# A nanobody against a heavy-metal-associated domain

The starting design is a 126-residue nanobody that lies across the helices and adjoining loops of a heavy-metal-associated domain family protein from the Chlorobium/Pelodictyon group. All structures and binding effects described here are computed predictions, not experimental measurements.

Target sequence: MKQDVRVEGMTCGGCERSVKEALMELEGVLSAEASFLENVVRVDYDPDMISIRAIMSVIVELGFRVVP

Starting nanobody: QVQLVESGGGLVQAGDSLRLSCAASGRTDSIFAIAWFRQAPGKEREFVAAIFWILGGEYYADSVRGRFTISKDNAKNTVNLRMNSLKSEDTAIYYCAAALRGSSIRLRPPESYNYWGQGTQVTVSS

Predicted structure:
């Protein structure tokens, strides 16, 4: 299942790598890419293993803001 | 400090269902996630499922996907694990654990969790 999550507060490539690494540690996440220029995190995930709210919670704990 | 108390373990037959509860008390406003781990004899403690405290959201190990459901009762500060279609390989001591905000973002390693319950035994006979 593919979804874009709008995310603010990422300011550099280091932020993008931190988001990708954290999300890829989650077994149900098949791929993750973050763009600080587009303010988006793009995820492909198995909804039977992980919910989008769990993905959002990880992004928020890293210090970034998820925008509706 | 956070205190966690598990309940609901027992002896059941393969194919049965069982519900575990984890009651959280103390500084529950500091919790990032509550997870269930399990440890079978001679094995390392393994991640089962987690639920995020504020936004909600469920995360499951592949071994339990589609069979287990984690949920949170916000009124009681209780996290429940409903285990359906139990198999003999689900036999273990089940532990509830809390990860605090600001500690670690990684949910699968037991080392990411700051507080642990004492565990409840689940035994599945065939």
């Amino acid at each position: 299942m593919k979804q874009d999550v709008r995310v603010e507060g990422m300011t550099c490539g280091g932020c993008e790598r931190s988001v990708k690494e954290a999300l890829m540690e989650l077994e149900g996440v098949l791929s993750a890419e973050a763009s600080f220029l587009e303010n988006v995190v793009r995820v492909d995930y198995d909804p039977d293993m992980i919910s989008i709210r769990a993905i959002m919670s990880v992004i928020v704990e890293l210090g970034f803001r998820v925008v509706p | 400090q956070v205190q966690l108390v598990e309940s609901g373990g027992g002896l059941v037959q393969a194919g049965d269902s069982l519900r575990l509860s984890c009651a959280a008390s103390g500084r529950t406003d500091s919790i990032f996630a509550i997870a269930w781990f399990r440890q079978a004899p001679g094995k390392e403690r393994e991640f089962v499922a987690a639920i995020f405290w504020i936004l909600g959201g469920e995360y499951y190990a592949d071994s339990v996907r589609g069979r287990f459901t984690i949920s949170k009762d916000n009124a009681k500060n209780t996290v429940n694990l409903r285990m359906n279609s139990l198999k003999s390989e689900d036999t273990a001591i089940y532990y509830c654990a809390a990860a605090l905000r600001g500690s670690s973002i990684r949910l699968r390693p037991p080392e990411s969790y700051n507080y642990w319950g004492q565990g409840t035994q689940v035994t599945v006979s065939s």

Residues are numbered sequentially along each chain, without an antibody numbering scheme. The binder's CDR2 loop sets F52 and L55 against the target helix that includes A54 and S57, while Y59 reaches the target loops at E27 and I50. In CDR1, F32 rests on target E61. In CDR3, I105 touches target A22, and R106 and R108 form salt bridges with target E25 and E27. Each variant is compared with the baseline, meaning the best design so far.

## CDR2 along the target helix

Binder L55 lies against target M56, S57 and V60. How does L55S rate as a change to binding?

Harmful, according to the prediction, so the starting design remains the baseline. The variant has no reliable pose from which to read contacts. Serine is small and polar, and probably leaves bare the methionine and valine surface that leucine covers.

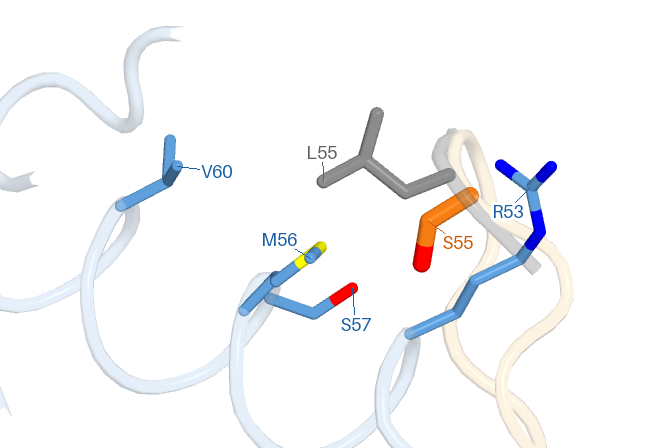
L55S laid onto the earlier design's pose, with the old side chain gray, the new one orange and target R53, M56, S57 and V60 blue. The close-ups each come from a single predicted structure, whose polar contacts are dashed; the text follows the consensus of the predictions, so the two can differ.

Binder Y59 packs against target L26, E27 and I50 and hydrogen-bonds to the E27 backbone. What happens to binding in the Y59F variant?

It is predicted to fall sharply, and the mutation is dropped. No dependable pose emerges. Phenylalanine keeps the ring and lacks only the hydroxyl, which suggests that the hydrogen bond helps locate the binder on this loop.

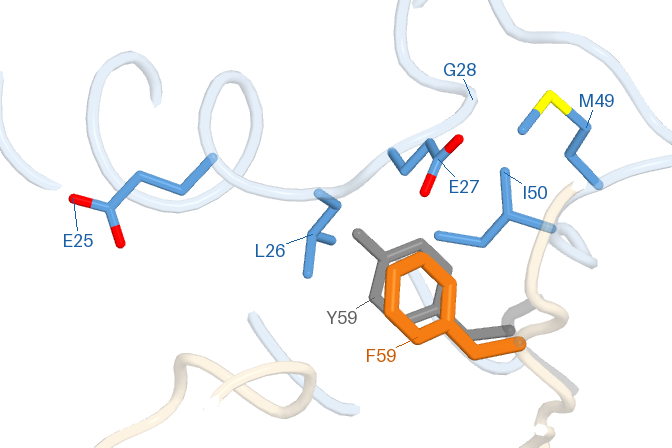
Y59F with target E25, L26, E27, G28, M49 and I50.

Binder E58, in CDR2, only grazes target S51 and A54. Does E58D increase binding, decrease it or leave it unchanged?

Predicted binding increases, and E58D enters the baseline. D58 hydrogen-bonds to target S51 through both its side chain and its backbone, including a link between the two main chains. Aspartate has glutamate's charge but is one carbon shorter, which plausibly places the carboxylate at the serine while letting the backbones approach.

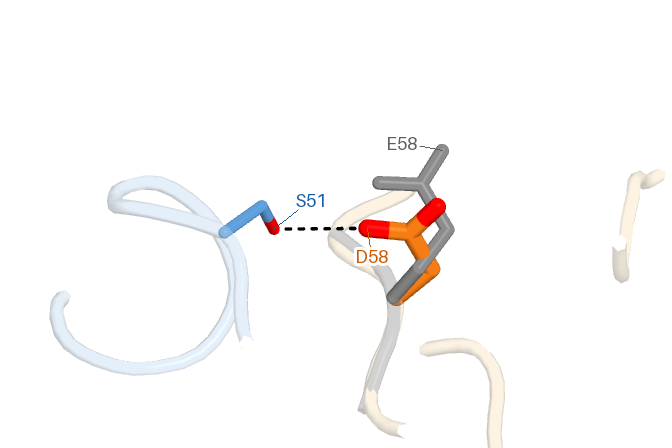
E58D with target S51.

## The target's glutamates and neighboring loops

Binder G102, in CDR3, makes a backbone hydrogen bond to target E61. Should G102R be a priority when choosing binders to make?

Yes, binding is expected to rise, and the baseline becomes E58D/G102R. R102 makes the same backbone bond and no new salt bridge, so the contacts do not explain the gain. Arginine may restrain a loop that glycine leaves flexible, or its positive charge may suit this acidic surface from a distance.

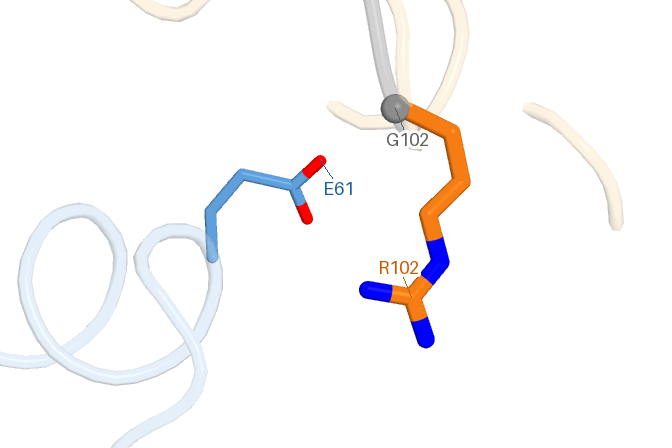
G102R with target E61.

Binder Y59 still packs on target L26, E27 and I50 and bonds to the E27 backbone. Does Y59L make a weaker binder?

Yes, a much weaker one in the model, and tyrosine stays. L59 retains only the packing on target I50. Elsewhere, binder L55 and D62 gain backbone hydrogen bonds to target R53 and E27, while L55 leaves target M56. These adjustments apparently cannot replace tyrosine's reach and hydroxyl.

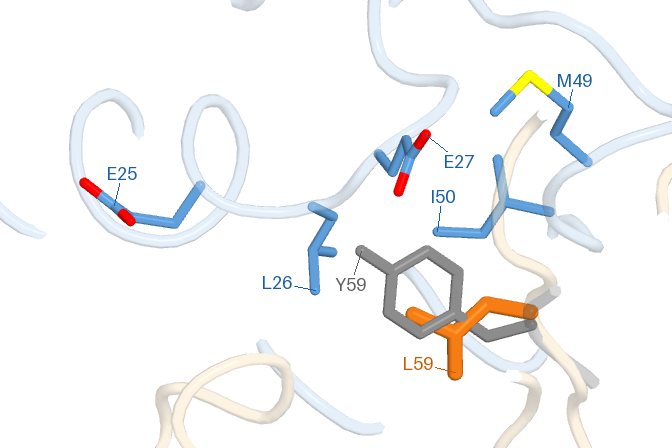
Y59L with target E25, L26, E27, M49 and I50.

Binder R108 forms a salt bridge with target E27. Before R108K goes on an order sheet, does it hurt binding?

Yes, predicted binding suffers badly, so the baseline holds. K108 keeps the salt bridge, but the pose shifts: binder I54 meets target V60 and E61, and D58 loses its hydrogen bonds to target S51. Charge alone seems insufficient here. Arginine's broad, flat guanidinium group may hold an orientation that lysine's compact amine cannot.

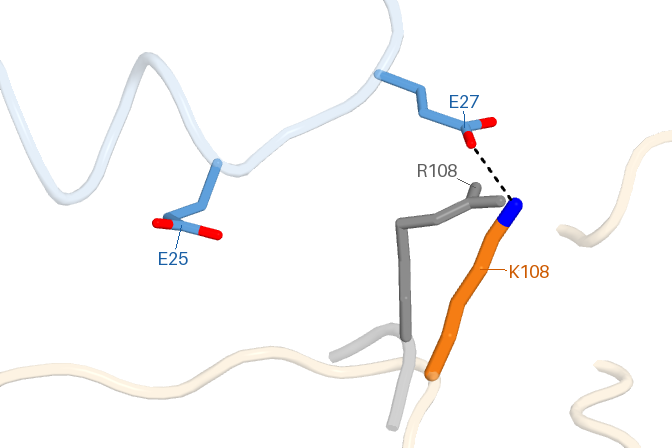
R108K with target E25 and E27.

How does Y59R rate, given that the binder's tyrosine covers target L26, E27 and I50 and bonds to the E27 backbone?

Very harmful, the model suggests, and it is set aside. The variant cannot be placed on the target with confidence. Arginine can donate hydrogen bonds and might seem a match for E27, but its flexible, charged side chain is probably a poor substitute for a rigid ring against leucine and isoleucine.

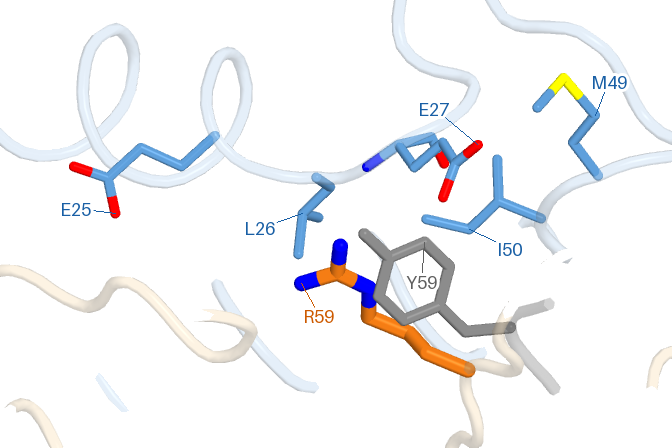
Y59R with target E25, L26, E27, M49 and I50.

Binder R106 both lies against target E25 and forms a salt bridge with it. What happens to binding with R106G?

It is expected to drop steeply, so arginine is retained. The modelled pose is too uncertain to interpret. Glycine removes the charge pairing and the packing together and may also loosen CDR3; this variant cannot separate those effects.

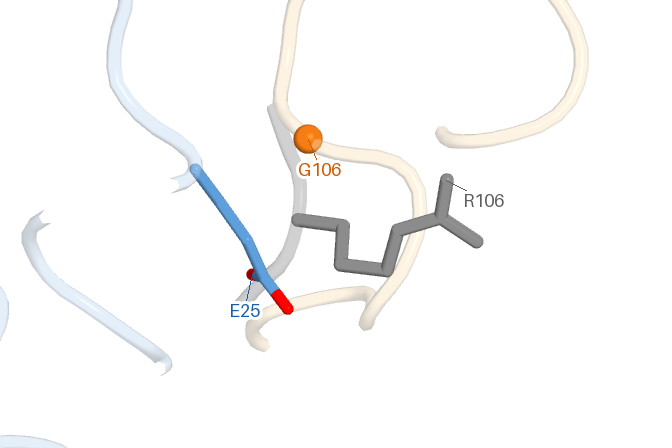
R106G with target E25.

## The aromatic contacts and CDR3

Binder F52 sits on target A54, S57 and V58. Is binding increased, decreased or unchanged by F52Q?

It is greatly decreased in the prediction, and the baseline stands. There is no trustworthy pose. The small and largely nonpolar side chains on this face of the helix likely suit a flat phenyl ring, whereas glutamine brings a polar amide with few partners to satisfy it.

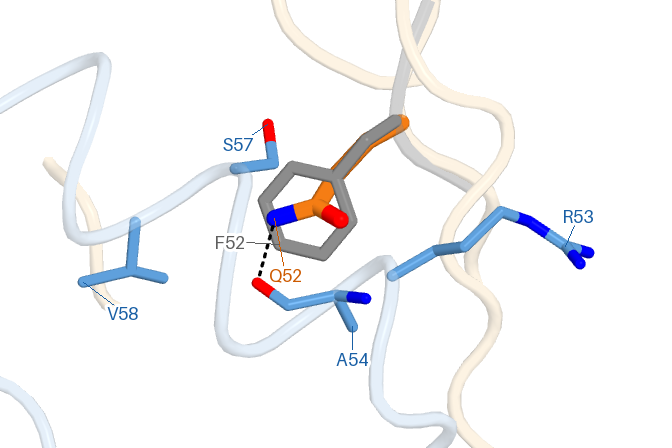
F52Q with target R53, A54, S57 and V58.

Binder F32 rests against target E61. Does F32L deserve priority?

No, computed binding falls a long way, and phenylalanine is kept. L32 still touches target E61, and binder R65 gains packing on target D48, so no lost contact accounts for the result. The ring may cover the glutamate's carbon chain more fully, or support the neighboring binder loops better than leucine does.

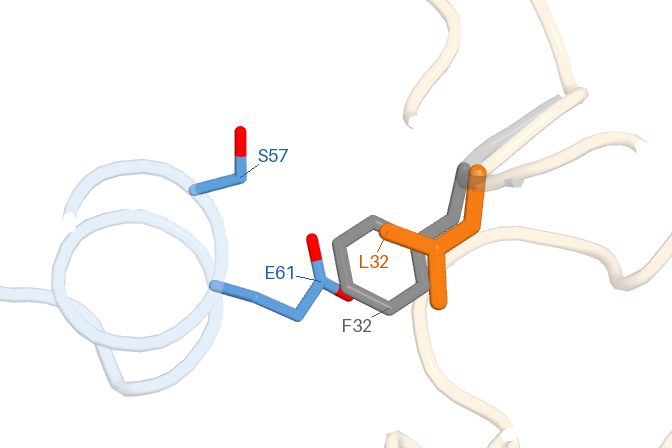
F32L with target S57 and E61.

Y59V puts a short, branched side chain where the binder's tyrosine packs on target L26, E27 and I50 and bonds to the E27 backbone. Does it weaken binding?

Yes, predicted binding is far weaker, and the variant is discarded. V59 merely brushes target A54. Gains elsewhere, including a salt bridge from binder R101 to target E61, do not compensate. Valine appears too short to reach the loops that tyrosine spans, and it has no hydroxyl.

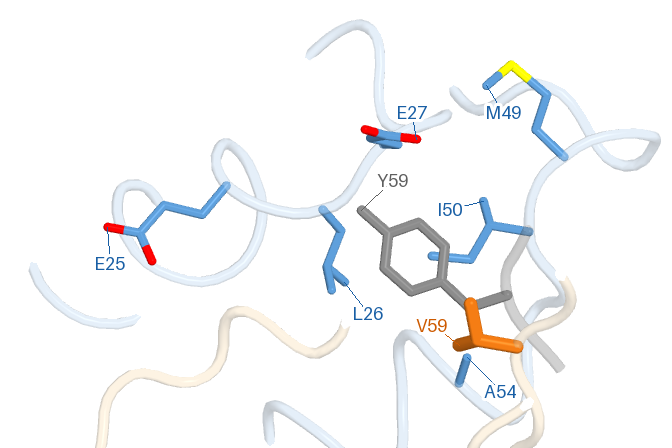
Y59V with target E25, L26, E27, M49, I50 and A54.

Binder P110, in CDR3, has no stable contact with the target. Would ordering P110S mean giving up binding?

Yes, a great deal of it according to the model, so proline remains. S110 makes no stable contact either, while binder R65 gains packing on target D48 and R101 pairs with target E61. The contacts leave the loss unexplained. Proline restricts its backbone, and may help shape the loop that presents R106 and R108.

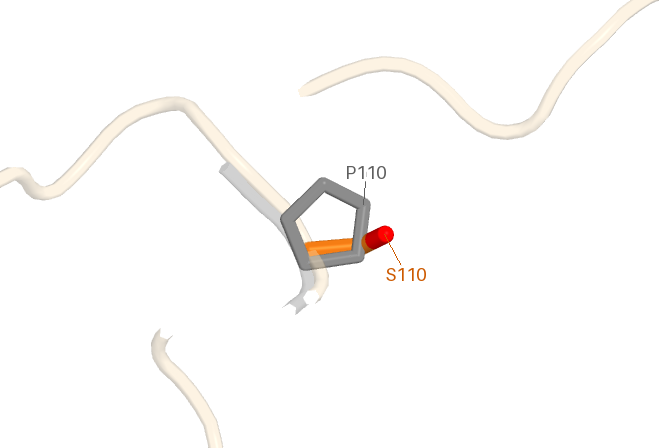
P110S, with no target residue close enough to be drawn.

The baseline now carries E58D/G102R, and its Y59 has the same packing on target L26, E27 and I50 and the same bond to the E27 backbone. How does Y59F rate in this setting?

Very harmful again in the prediction, and it is not adopted. This time there is a pose to inspect: F59 packs only on target I50, although binder R108 gains packing on target E27. Losing the hydroxyl thus goes with losing some of the ring's packing too, suggesting that the hydrogen bond holds the ring against the loop.

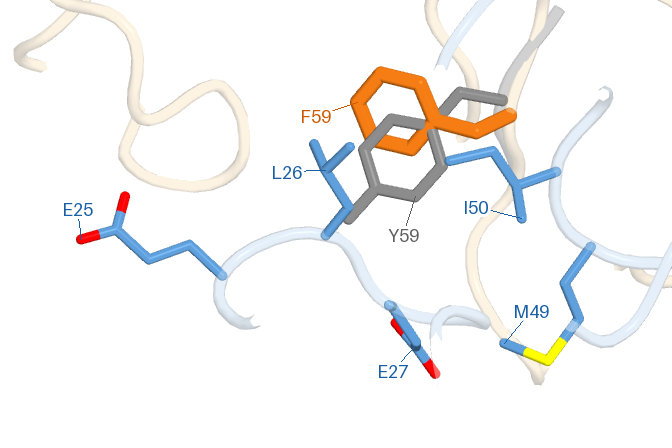
Y59F with target E25, L26, E27, M49 and I50.

## The loops around target V58 and E61

In the current baseline, binder I105 packs against target V58 and E61. What happens to binding in the I105Y variant?

It is predicted to go down sharply, and isoleucine stays. Y105 touches target A22, V58 and L62 and makes a backbone hydrogen bond to target E25. However, binder R102 loses its bond to target E61, and R106 loses its salt bridge with target E25. The bulky ring probably wins its contacts by displacing the rest of CDR3.

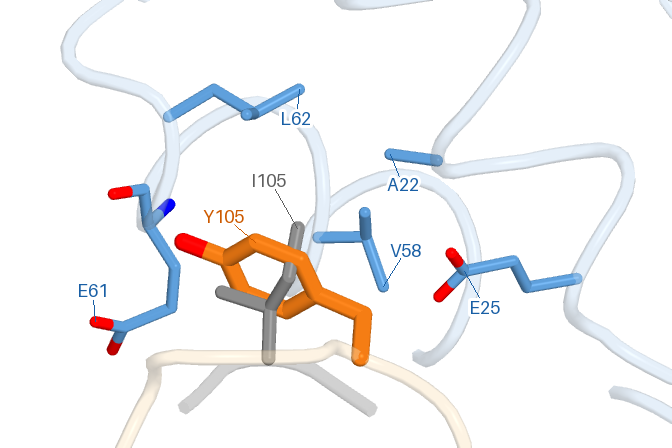
I105Y with target A22, E25, V58, E61 and L62.

Binder A99, near the start of CDR3, makes no lasting contact with the target. Does A99L raise binding, lower it or leave it alone?

It raises predicted binding, and the baseline becomes E58D/A99L/G102R. L99 itself has no lasting target contact, but binder F32 now also packs on target S57, and R108 hydrogen-bonds to the backbone of target E25. The effect looks indirect: leucine may fill space within the nanobody and settle the loops that do touch.

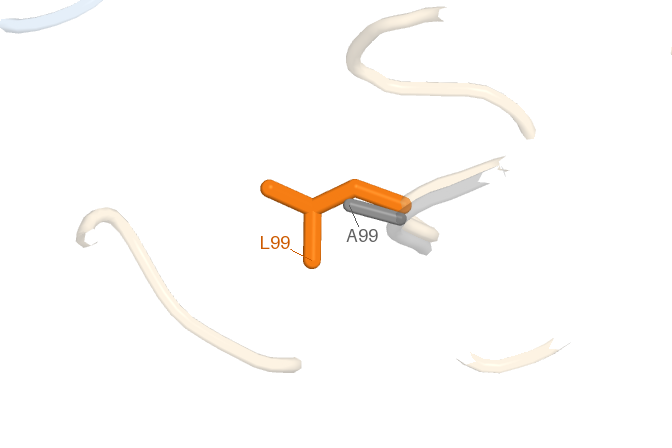
A99L, with no target residue near enough to be drawn.

Binder F52 still covers target A54, S57 and V58. Should F52W be prioritized?

No, binding is expected to fall markedly, and the baseline is unchanged. W52 extends to target L26 and E61 as well, but the pose shifts. Binder W53 and I54 gain backbone bonds to target E61, while F32 leaves target S57 and D58 loses backbone bonds to target S51. Taken with F52Q, this suggests a site that needs a nonpolar ring but has no room for a larger one.

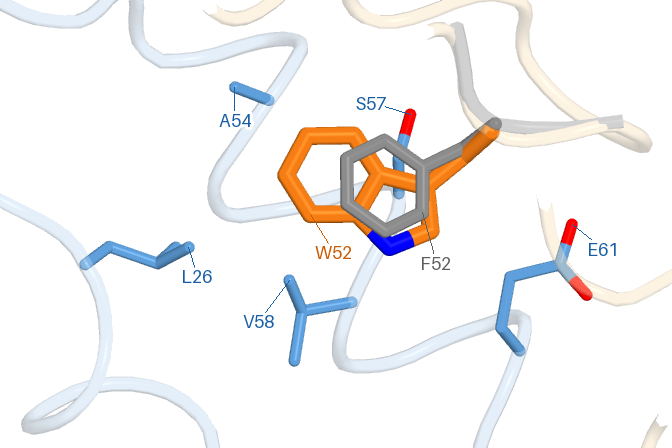
F52W with target L26, A54, S57, V58 and E61, the old binder laid onto the new pose.

Binder R102 hydrogen-bonds through its backbone to target E61. Does R102G, restoring the original residue with A99L present, make a weaker binder?

Yes, far weaker by prediction, so arginine is kept. G102 has no steady target contact. Binder W53 and I54 engage target E61, F32 comes away from target S57, and D58 loses backbone bonds to target S51. Since glycine made the E61 bond in an earlier baseline, the bond does not strictly require arginine. Both comparisons fit the idea that arginine steadies the loop or adds helpful charge.

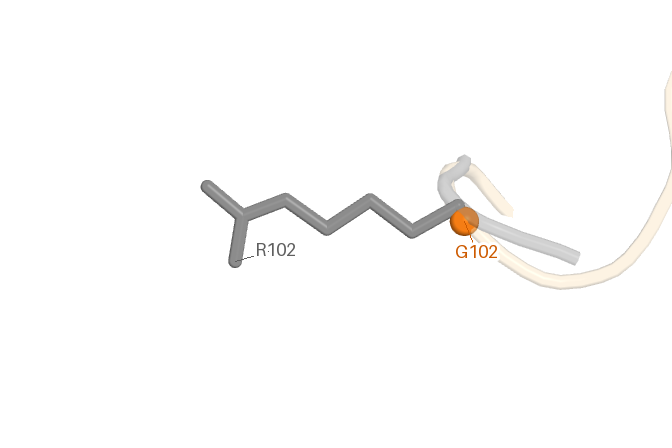
R102G, the old binder laid onto the new pose, with no target residue close enough to be drawn.

## The whole interface

The best design is E58D/A99L/G102R. It is predicted to bind far better than the start, and its interface is modelled with confidence.

Final nanobody: QVQLVESGGGLVQAGDSLRLSCAASGRTDSIFAIAWFRQAPGKEREFVAAIFWILGGDYYADSVRGRFTISKDNAKNTVNLRMNSLKSEDTAIYYCAALLRRSSIRLRPPESYNYWGQGTQVTVSS

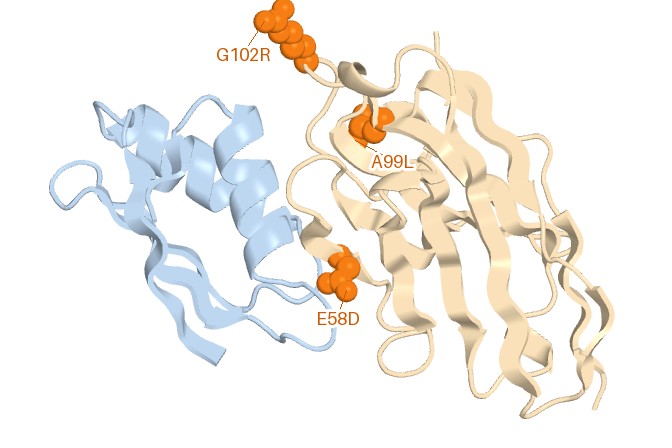
The final complex, with the target pale blue, the binder pale orange and the side chains that differ from the start as orange spheres.

Along the target helix from A54 to E61, the predictions favor closely fitted nonpolar side chains: phenylalanine at binder positions 32 and 52, and leucine at 55. At the target loops, they favor a short aspartate at 58 to bond with S51, and tyrosine at 59 to combine ring packing with a bond to the E27 backbone. Binder Y60, D62 and R65 also meet target M49, and R65 pairs with target D46 and D48, though these positions are untested.

The target's glutamates are best matched by arginine at binder positions 102, 106 and 108, near E61, E25 and E27 respectively, with a compact isoleucine at 105. Behind the interface, L99 and P110 are favored, probably for supporting the loops.

The predictions argue against polar replacements at 52 and 55, larger rings at 52 and 105, glycine at 102 and 106, and even the conservative-looking F32L, Y59F and R108K. Extra contacts are a poor bargain in these models when they displace the binder from target S51, E25 or E61.